# Mutating a nanobody against a Pasteurellaceae HTH protein

The target is an HTH domain-containing protein from Pasteurellaceae, or possibly one domain of it: MDNLKPNAEIYHNPSREYISRLLTELQQHMSTSQIAKRLGVNRSTIYNYLREETDQRFTPCPYAVQFTLEVLLKSLKD

The binder is a nanobody (VHH) that starts as: EVQLVESGGGLVQAGGSLGLSCSASGLIFSDASMGWYRQAPGKQREFVARILEPGITLYADTVKGRFTISRDNAKNTVYLQMNSLKPEDTAVYYCSSVSDESGPYWGQGTLVTVSS

Structure prediction before any mutation:
């Protein structure tokens, strides 16, 4: 991950496929609740990013949250 | 003490099916996010599937449509049904658990060999 300068117009990818890859890597190390606390969101909000896109509760992940996930994952790899 | 015990591994022909299970003890199973990972010789461990606390399932692209993860909270067990197996699926399969109060924990692994 080399997106050190955030830019939603270029980098925002709210697809369930992409967001789930970030979260599954984090979940090798952190619970869903721990991730939610680090993001400043409720655990249920994390679940809604990961539901099937046909589910009424599905919510596309905002770019600010995506970027924070990317930074958090980079910090665990350091 | 948390223990995760995988079973169901073995030798299977390409195109075949195999069911894995992982029994968990020493944790509040319904609070845990359960996962399957695999590691082939000389390669890094890779994500296979995860089932979150409310039953949301996530799959690696390489297994989507062929593998199904499920859980039985009454039996403290997570399952991985593997269909349409390929030689590339040959690996040691590991069960994992993460919850608010404990983890991450890993099982010792079960070997799956898919012959061509």
């Amino acid at each position: 991950m080399d997106n050190l300068k955030p830019n939603a117009e270029i980098y925002h990818n709210p697809s369930r496929e992409y967001i789930s890859r970030l979260l599954t890597e984090l979940q090798q190390h952190m619970s869903t609740s721990q991730i939610a606390k680090r993001l400043g969101v409720n655990r249920s909000t994390i679940y809604n990013y990961l539901r099937e896109e046909t589910d009424q509760r599905f919510t596309p992940c905002p770019y600010a949250v995506q970027f924070t996930l990317e930074v958090l994952l980079k910090s665990l790899k350091d | 003490e948390v223990q995760l015990v995988e079973s169901g591994g073995g030798l299977v022909q390409a195109g075949g099916s195999l069911g894995l299970s992982c029994s968990a003890s020493g944790l509040i199973f319904s609070d845990a996010s359960m996962g399957w990972y695999r590691q082939a010789p000389g390669k890094q461990r890779e994500f296979v599937a995860r089932i979150l606390e409310p039953g949301i399932t996530l799959y690696a692209d390489t297994v989507k449509g062929r593998f199904t993860i499920s859980r039985d909270n009454a039996k403290n067990t997570v399952y991985l049904q593997m269909n349409s197996l390929k030689p590339e699926d040959t690996a040691v399969y590991y069960c994992s658990s993460v919850s608010d109060e404990s983890g991450p924990y890993w099982g010792q692994g079960t070997l799956v060999t898919v012959s061509s």

The site is mostly helical. It includes a target stretch from Arg16 to Gln34, with a loop at Met30 and Ser31, along with Arg43, Tyr47, Leu50 and Arg51. The nanobody meets it mainly through CDR2, CDR3 and framework residues. Numbering is sequential along each chain and follows no antibody scheme.

All structures here are computed, so every effect on binding is a prediction rather than a measurement. Each candidate is made from, and compared with, the best design so far, called the incumbent.

## I56E

Ile56 in CDR2 rests against target Tyr47, Leu50 and Arg51. What happens when it becomes glutamate?

The modelled interaction gets much weaker, and no reliable binding arrangement emerges. Although Arg51 offers an opposite charge, burying a carboxylate against tyrosine and leucine probably costs too much.

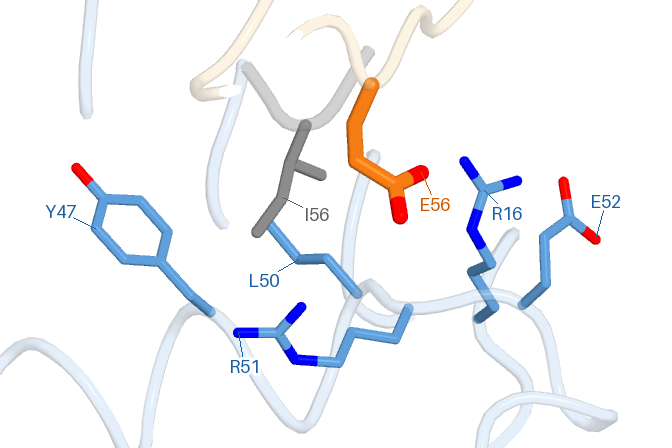
I56E near target Tyr47, Leu50 and Arg51, with the old side chain gray, the new one orange and target residues blue. Here and below, any dashes link polar atoms that lie close in one sampled model; the text goes by what most predictions agree on, which may be fewer bonds.

## E53I

Glu53 in CDR2 lies against target Tyr47 and hydrogen-bonds to it. How does isoleucine compare?

It is computed to be unfavorable. Ile53 still touches the tyrosine, but the hydrogen bond disappears, as does binder Ile56's contact with target Leu50. Nonpolar contact alone seems insufficient here.

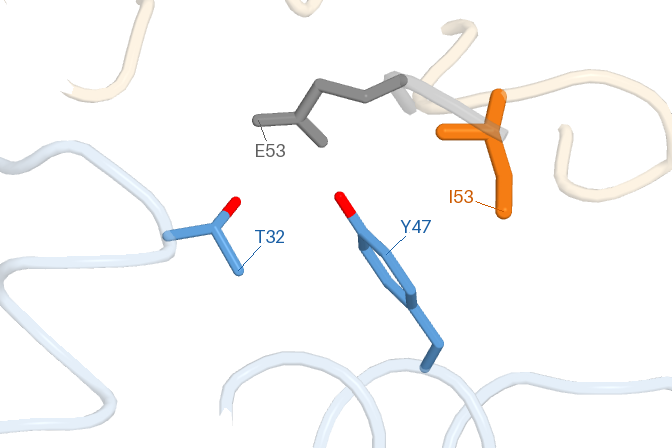
E53I beside target Thr32 and Tyr47.

## S99V

Ser99 in CDR3 only grazes target Ser31. What does valine do there?

The mutation is predicted to be deleterious. Val99 finds no lasting contact, binder Val98 leaves target Met30, and binder Asp100 trades its hydrogen bond to Ser31 for a backbone one. The branched side chain may shift the loop, outweighing a new salt bridge from binder Glu53 to target Arg43.

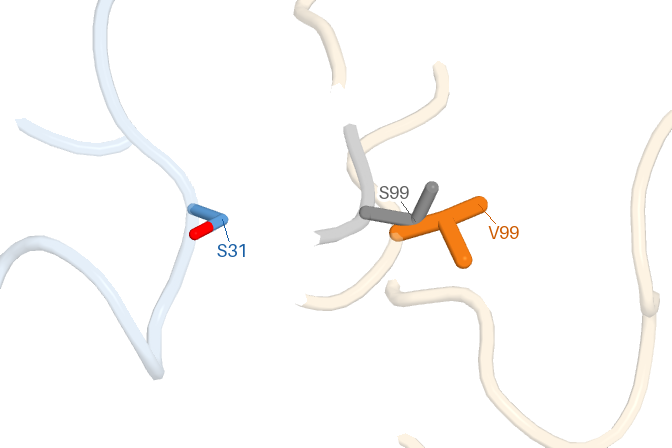
S99V next to target Ser31.

## E53W+V98T

Binder Glu53 bonds to target Tyr47, while Val98 in CDR3 sits against target Met30 and Ser31. What if they become tryptophan and threonine?

The pair is strongly disfavored by the calculation, which cannot place the nanobody with confidence. Tryptophan replaces a carboxylate with a bulky ring, and threonine makes a packing residue polar. Either or both could be responsible.

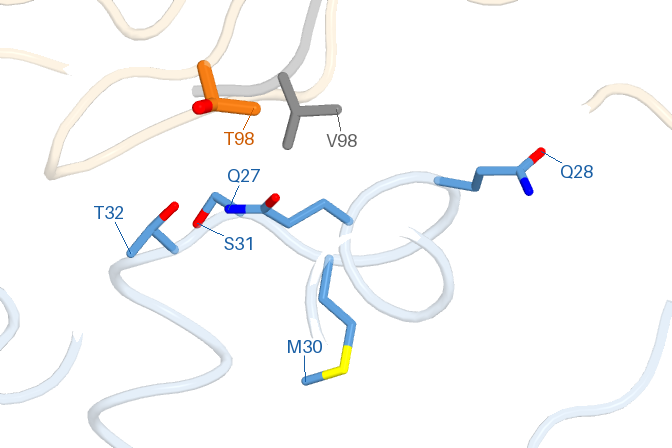
V98T among target Gln27, Gln28, Met30, Ser31 and Thr32.

## L58I+D100E

Leu58 in CDR2 touches target Ser20, Thr24 and Leu50. Asp100 in CDR3 hydrogen-bonds to target Ser31 and Ser33 and forms a salt bridge with Arg43. How do isoleucine and glutamate fare in their places?

Together they are predicted to be very damaging, leaving no dependable model of the complex. Both keep their chemical class, so altered branching or reach is the likely cause, though this candidate cannot separate the two.

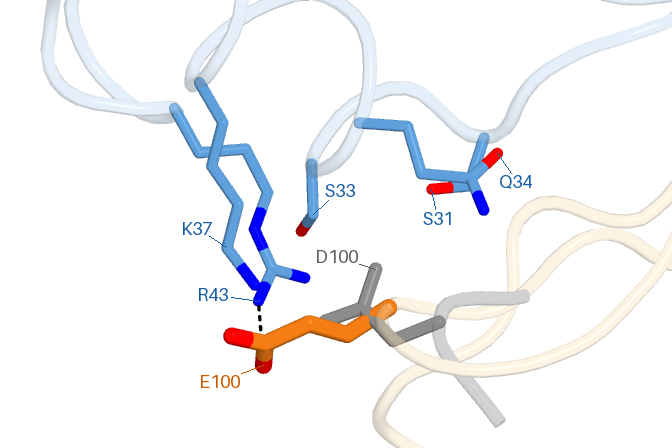
D100E with target Ser31, Ser33, Gln34, Lys37 and Arg43.

## S33H

The binder's own Ser33, in CDR1, brushes target Gln27. What follows from putting histidine there?

The modelled interaction gets far weaker, and the nanobody's placement becomes uncertain. There may be too little room for a ring.

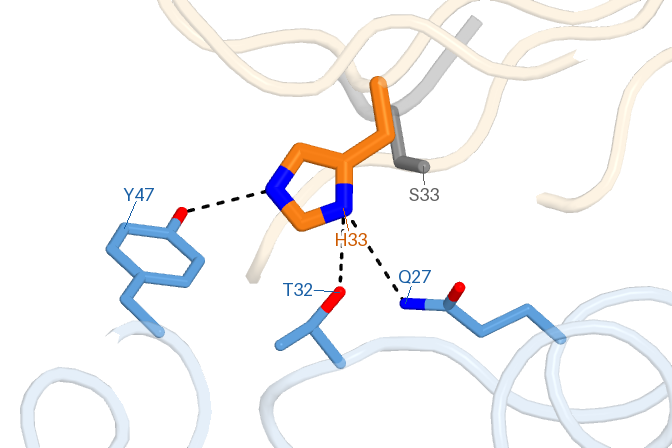
S33H near target Gln27, Thr32 and Tyr47.

## T57F+S99A

Thr57 in CDR2 makes a backbone hydrogen bond to target Arg16, and binder Ser99 skims target Ser31. What do phenylalanine and alanine change?

The pair is predicted to be neutral and is not carried forward. The backbone bond, which needs no particular side chain, survives, and Ala99 still skims Ser31. Elsewhere, gains and losses appear to cancel: binder Leu52 gains target Leu23 and Leu50, for example, while binder Glu53 exchanges its Tyr47 hydrogen bond for a salt bridge to target Arg51.

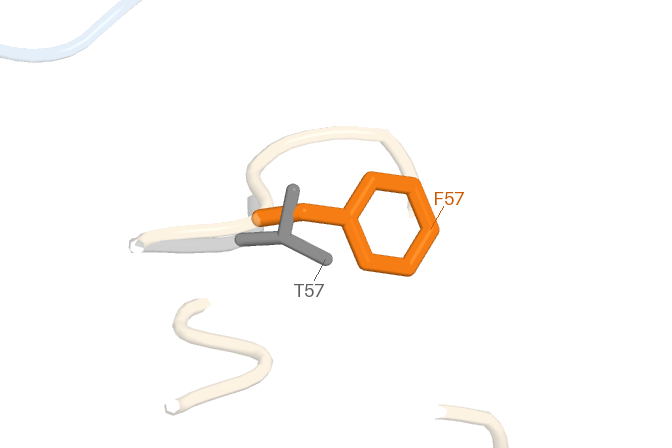
T57F, with no target residue close enough to draw.

## P104S

Pro104 in CDR3 leans on target Gln28. How does serine do instead?

It is predicted to be beneficial, and this candidate becomes the incumbent. Ser104 hardly reaches Gln28, and binder Leu58 loses target Leu50, so the contacts do not explain the gain. Removing proline's ring may let the loop settle more comfortably.

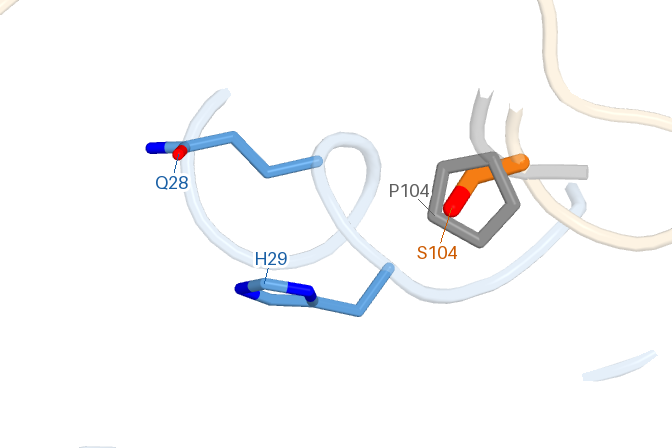
P104S beside target Gln28 and His29.

## S33P

In the new incumbent, binder Ser33 hydrogen-bonds to target Gln27. What is the effect of proline?

It is computed to be highly unfavorable, with no trustworthy docking arrangement. Proline removes the hydroxyl and restricts the backbone, either of which could disturb CDR1.

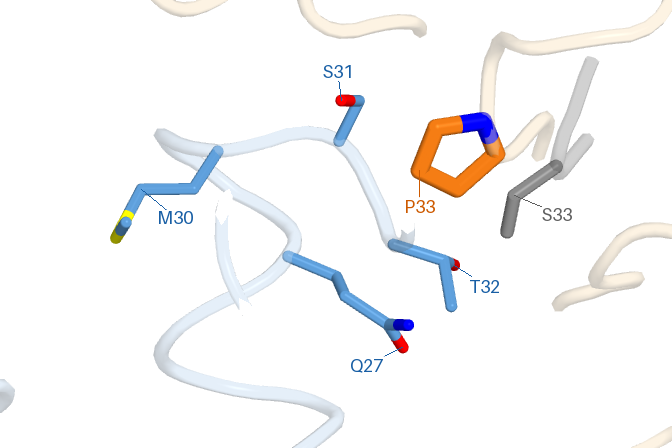
S33P with target Gln27, Met30, Ser31 and Thr32.

## V98M

Binder Val98 contacts target Met30 and Ser31. What does the longer methionine bring?

It is predicted to be tolerated, without an advantage, so valine stays. Met98 keeps both contacts and adds target His29, while binder Asp100 gains a hydrogen bond to target Gln34. The cost of ordering a flexible side chain may offset these additions.

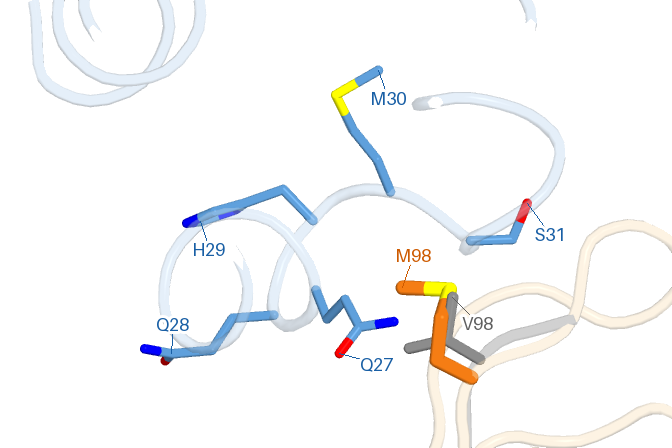
V98M alongside target His29, Met30 and Ser31.

## S33N

Suppose binder Ser33, with its hydrogen bond to target Gln27, becomes asparagine. How does the design respond?

The calculation heavily disfavors it. Asn33 bonds to target Thr32 instead, binder Glu53 loses its own bond to Thr32, and binder Val98 comes away from target Met30 and Ser31. New contacts from binder Arg50 and Glu53 do not compensate. Taken with histidine and proline, this suggests the position needs serine's small size.

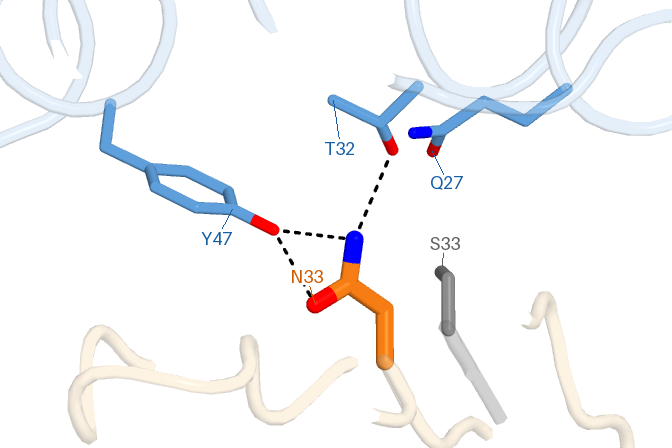
S33N near target Gln27, Thr32 and Tyr47.

## D100E

Binder Asp100 hydrogen-bonds to target Ser31 and Ser33. What does glutamate do on its own?

The modelled interaction is essentially unchanged, and aspartate is retained. Glu100 makes a backbone hydrogen bond to target Ser31, touches Ser33 and Gln34, and forms a salt bridge with Lys37, apparently an even trade. That casts suspicion on L58I in the earlier pair, although the incumbent has since changed.

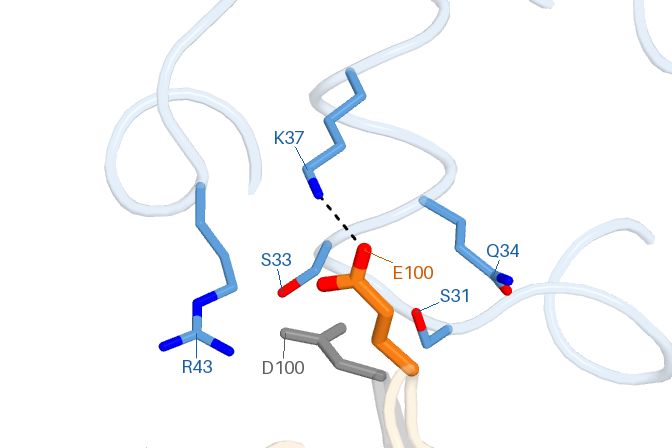
D100E among target Ser31, Ser33, Gln34, Lys37 and Arg43.

## L52F

Leu52 in CDR2 presses against target Tyr47. How does an aromatic replacement fare?

Phenylalanine is predicted to be damaging. It contacts target Gln27 and Leu50 in place of Tyr47, suggesting that the larger ring cannot sit where leucine does.

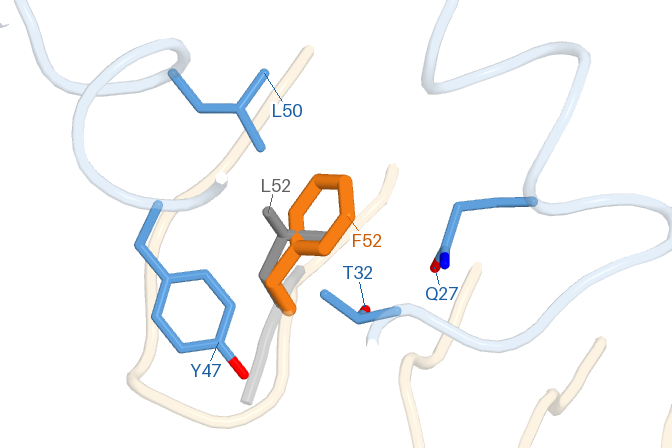
L52F with target Gln27, Thr32, Tyr47 and Leu50.

## E53K

Binder Glu53 now hydrogen-bonds to both Thr32 and Tyr47 of the target. What if lysine reverses its charge?

The modelled interaction becomes much weaker. Lys53 still touches Tyr47 but makes neither bond, and it brings positive charge close to target Arg51. Binder Ser33 also loses its bond to target Gln27. Repulsion probably compounds the loss of hydrogen bonding seen with isoleucine.

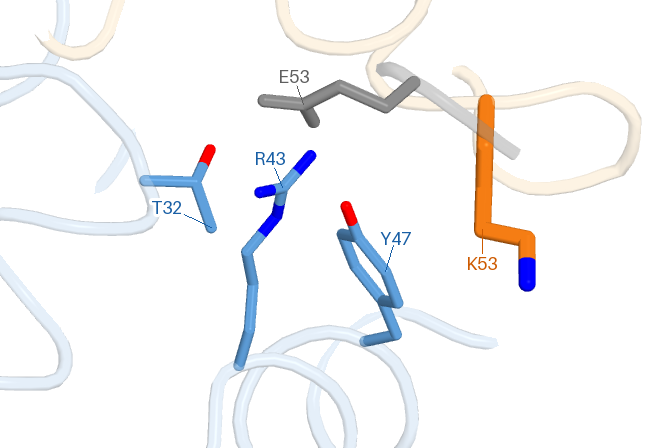
E53K beside target Thr32, Arg43 and Tyr47.

## L52I

What happens if binder Leu52, which lies on target Tyr47, becomes its isomer isoleucine?

This is predicted to be severely deleterious, and the complex cannot be modelled convincingly. Isoleucine branches closer to the backbone. As with phenylalanine, shape seems to matter more than hydrophobicity alone.

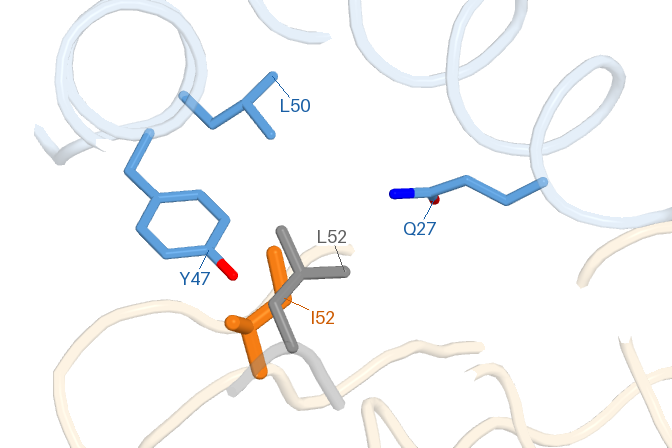
L52I near target Gln27, Tyr47 and Leu50.

## L58Q

In the incumbent, binder Leu58 rests on target Ser20. How does glutamine compare?

The modelled interaction gets stronger, and L58Q joins P104S in the incumbent. Gln58 hydrogen-bonds to target Ser20, Thr24 and Gln27 and touches Leu50. Framework Trp106 gains contact with target Gln28, though binder Ser33 loses its Gln27 bond. An amide, able to donate and accept hydrogen bonds, likely suits this polar helix face better than a hydrocarbon.

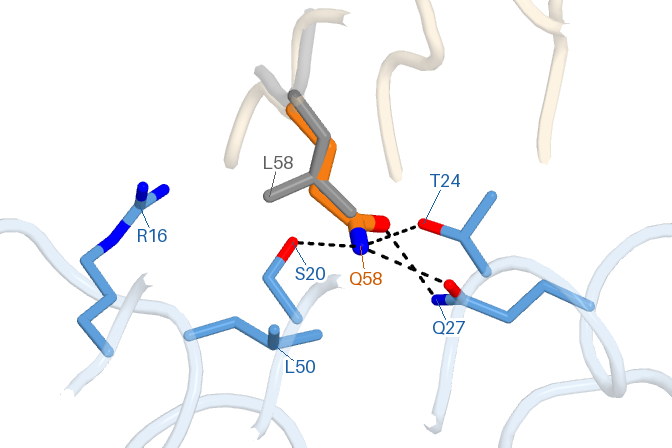
L58Q with target Ser20, Thr24, Gln27 and Leu50.

## I28T

Ile28 in CDR1 has no persistent contact with the target. Does changing it to threonine matter?

The mutation is predicted to be neutral and is not kept. Thr28 likewise stays clear of the target, which probably explains the indifference.

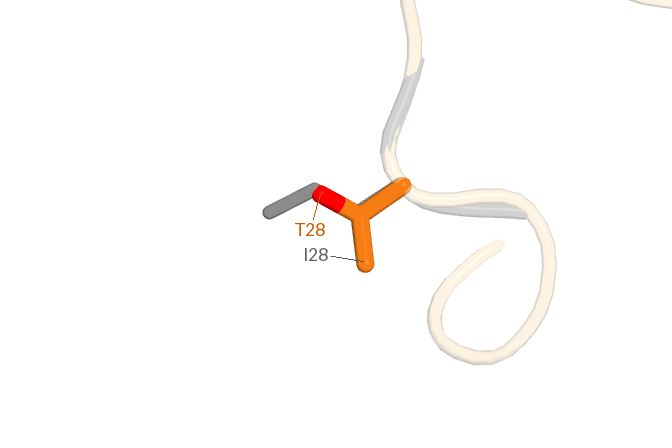
I28T, with no target residue near enough to show.

## P54M+E101Y

Pro54 in CDR2 touches target Tyr47, whereas Glu101 in CDR3 has no stable partner on the target. What comes of methionine and tyrosine, respectively?

The pair is predicted to be advantageous, and both enter the incumbent. Met54 keeps the Tyr47 contact, binder Glu53 regains packing against that ring, and Tyr101 makes no lasting contact. A better fit around Tyr47 is plausible, but neither mutation is tested alone, so neither can take the credit.

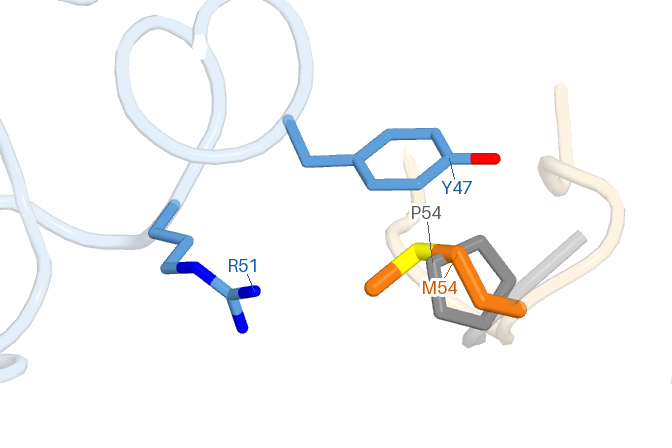
P54M beside target Tyr47 and Arg51.

## I56T

Binder Ile56 still lies against target Tyr47, Leu50 and Arg51. What about threonine, which is similarly branched but smaller and polar?

It is computed to be very unfavorable, and no convincing bound arrangement is found. Together with the glutamate result, this suggests the patch needs a substantial nonpolar side chain.

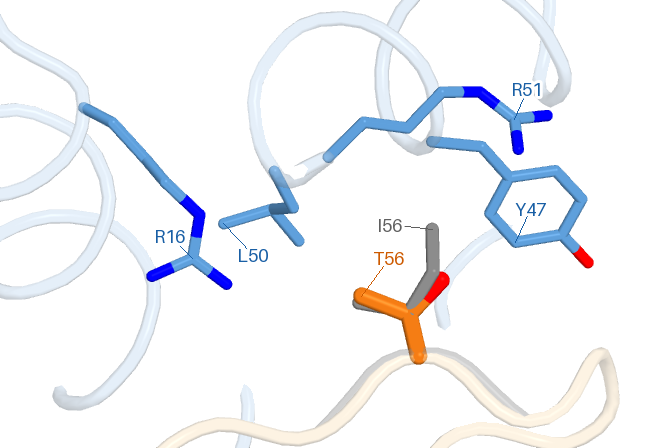
I56T laid onto the earlier design's pose, with target Arg16, Tyr47, Leu50 and Arg51.

## P54M+L58Q+E101Y+P104S

Which design comes out best overall?

The one carrying these four mutations has a far stronger modelled interaction than the starting nanobody, and its interface is predicted with confidence.

Its sequence is: EVQLVESGGGLVQAGGSLGLSCSASGLIFSDASMGWYRQAPGKQREFVARILEMGITQYADTVKGRFTISRDNAKNTVYLQMNSLKPEDTAVYYCSSVSDYSGSYWGQGTLVTVSS

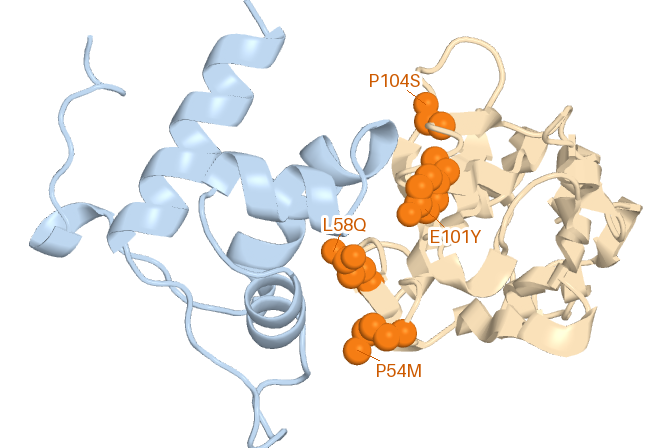
The whole final complex, with the target pale blue, the binder pale orange and the side chains that differ from the start as orange spheres.

## What does this target want from a binder?

Around target Tyr47, the predictions favor closely fitted nonpolar side chains, especially binder Leu52 and Ile56, with Glu53 hydrogen-bonding to target Thr32 and Tyr47. Against target Ser20, Thr24 and Gln27, they favor an amide at binder position 58. They also prefer serine at binder positions 33 and 104, and Met54 with Tyr101 as a pair.

Binder Val98 and Asp100 hold the region around target Ser31, where the longer methionine and glutamate are tolerated. Binder Tyr37, Phe47, Arg50, Asp61 and Trp106 also contact the target, but no alternatives are tested. Position 57 contributes through its backbone.

The predictions argue against polar residues at binder position 56, reshaping Leu52, removing or reversing the charge of Glu53, enlarging Ser33, and placing valine at position 99.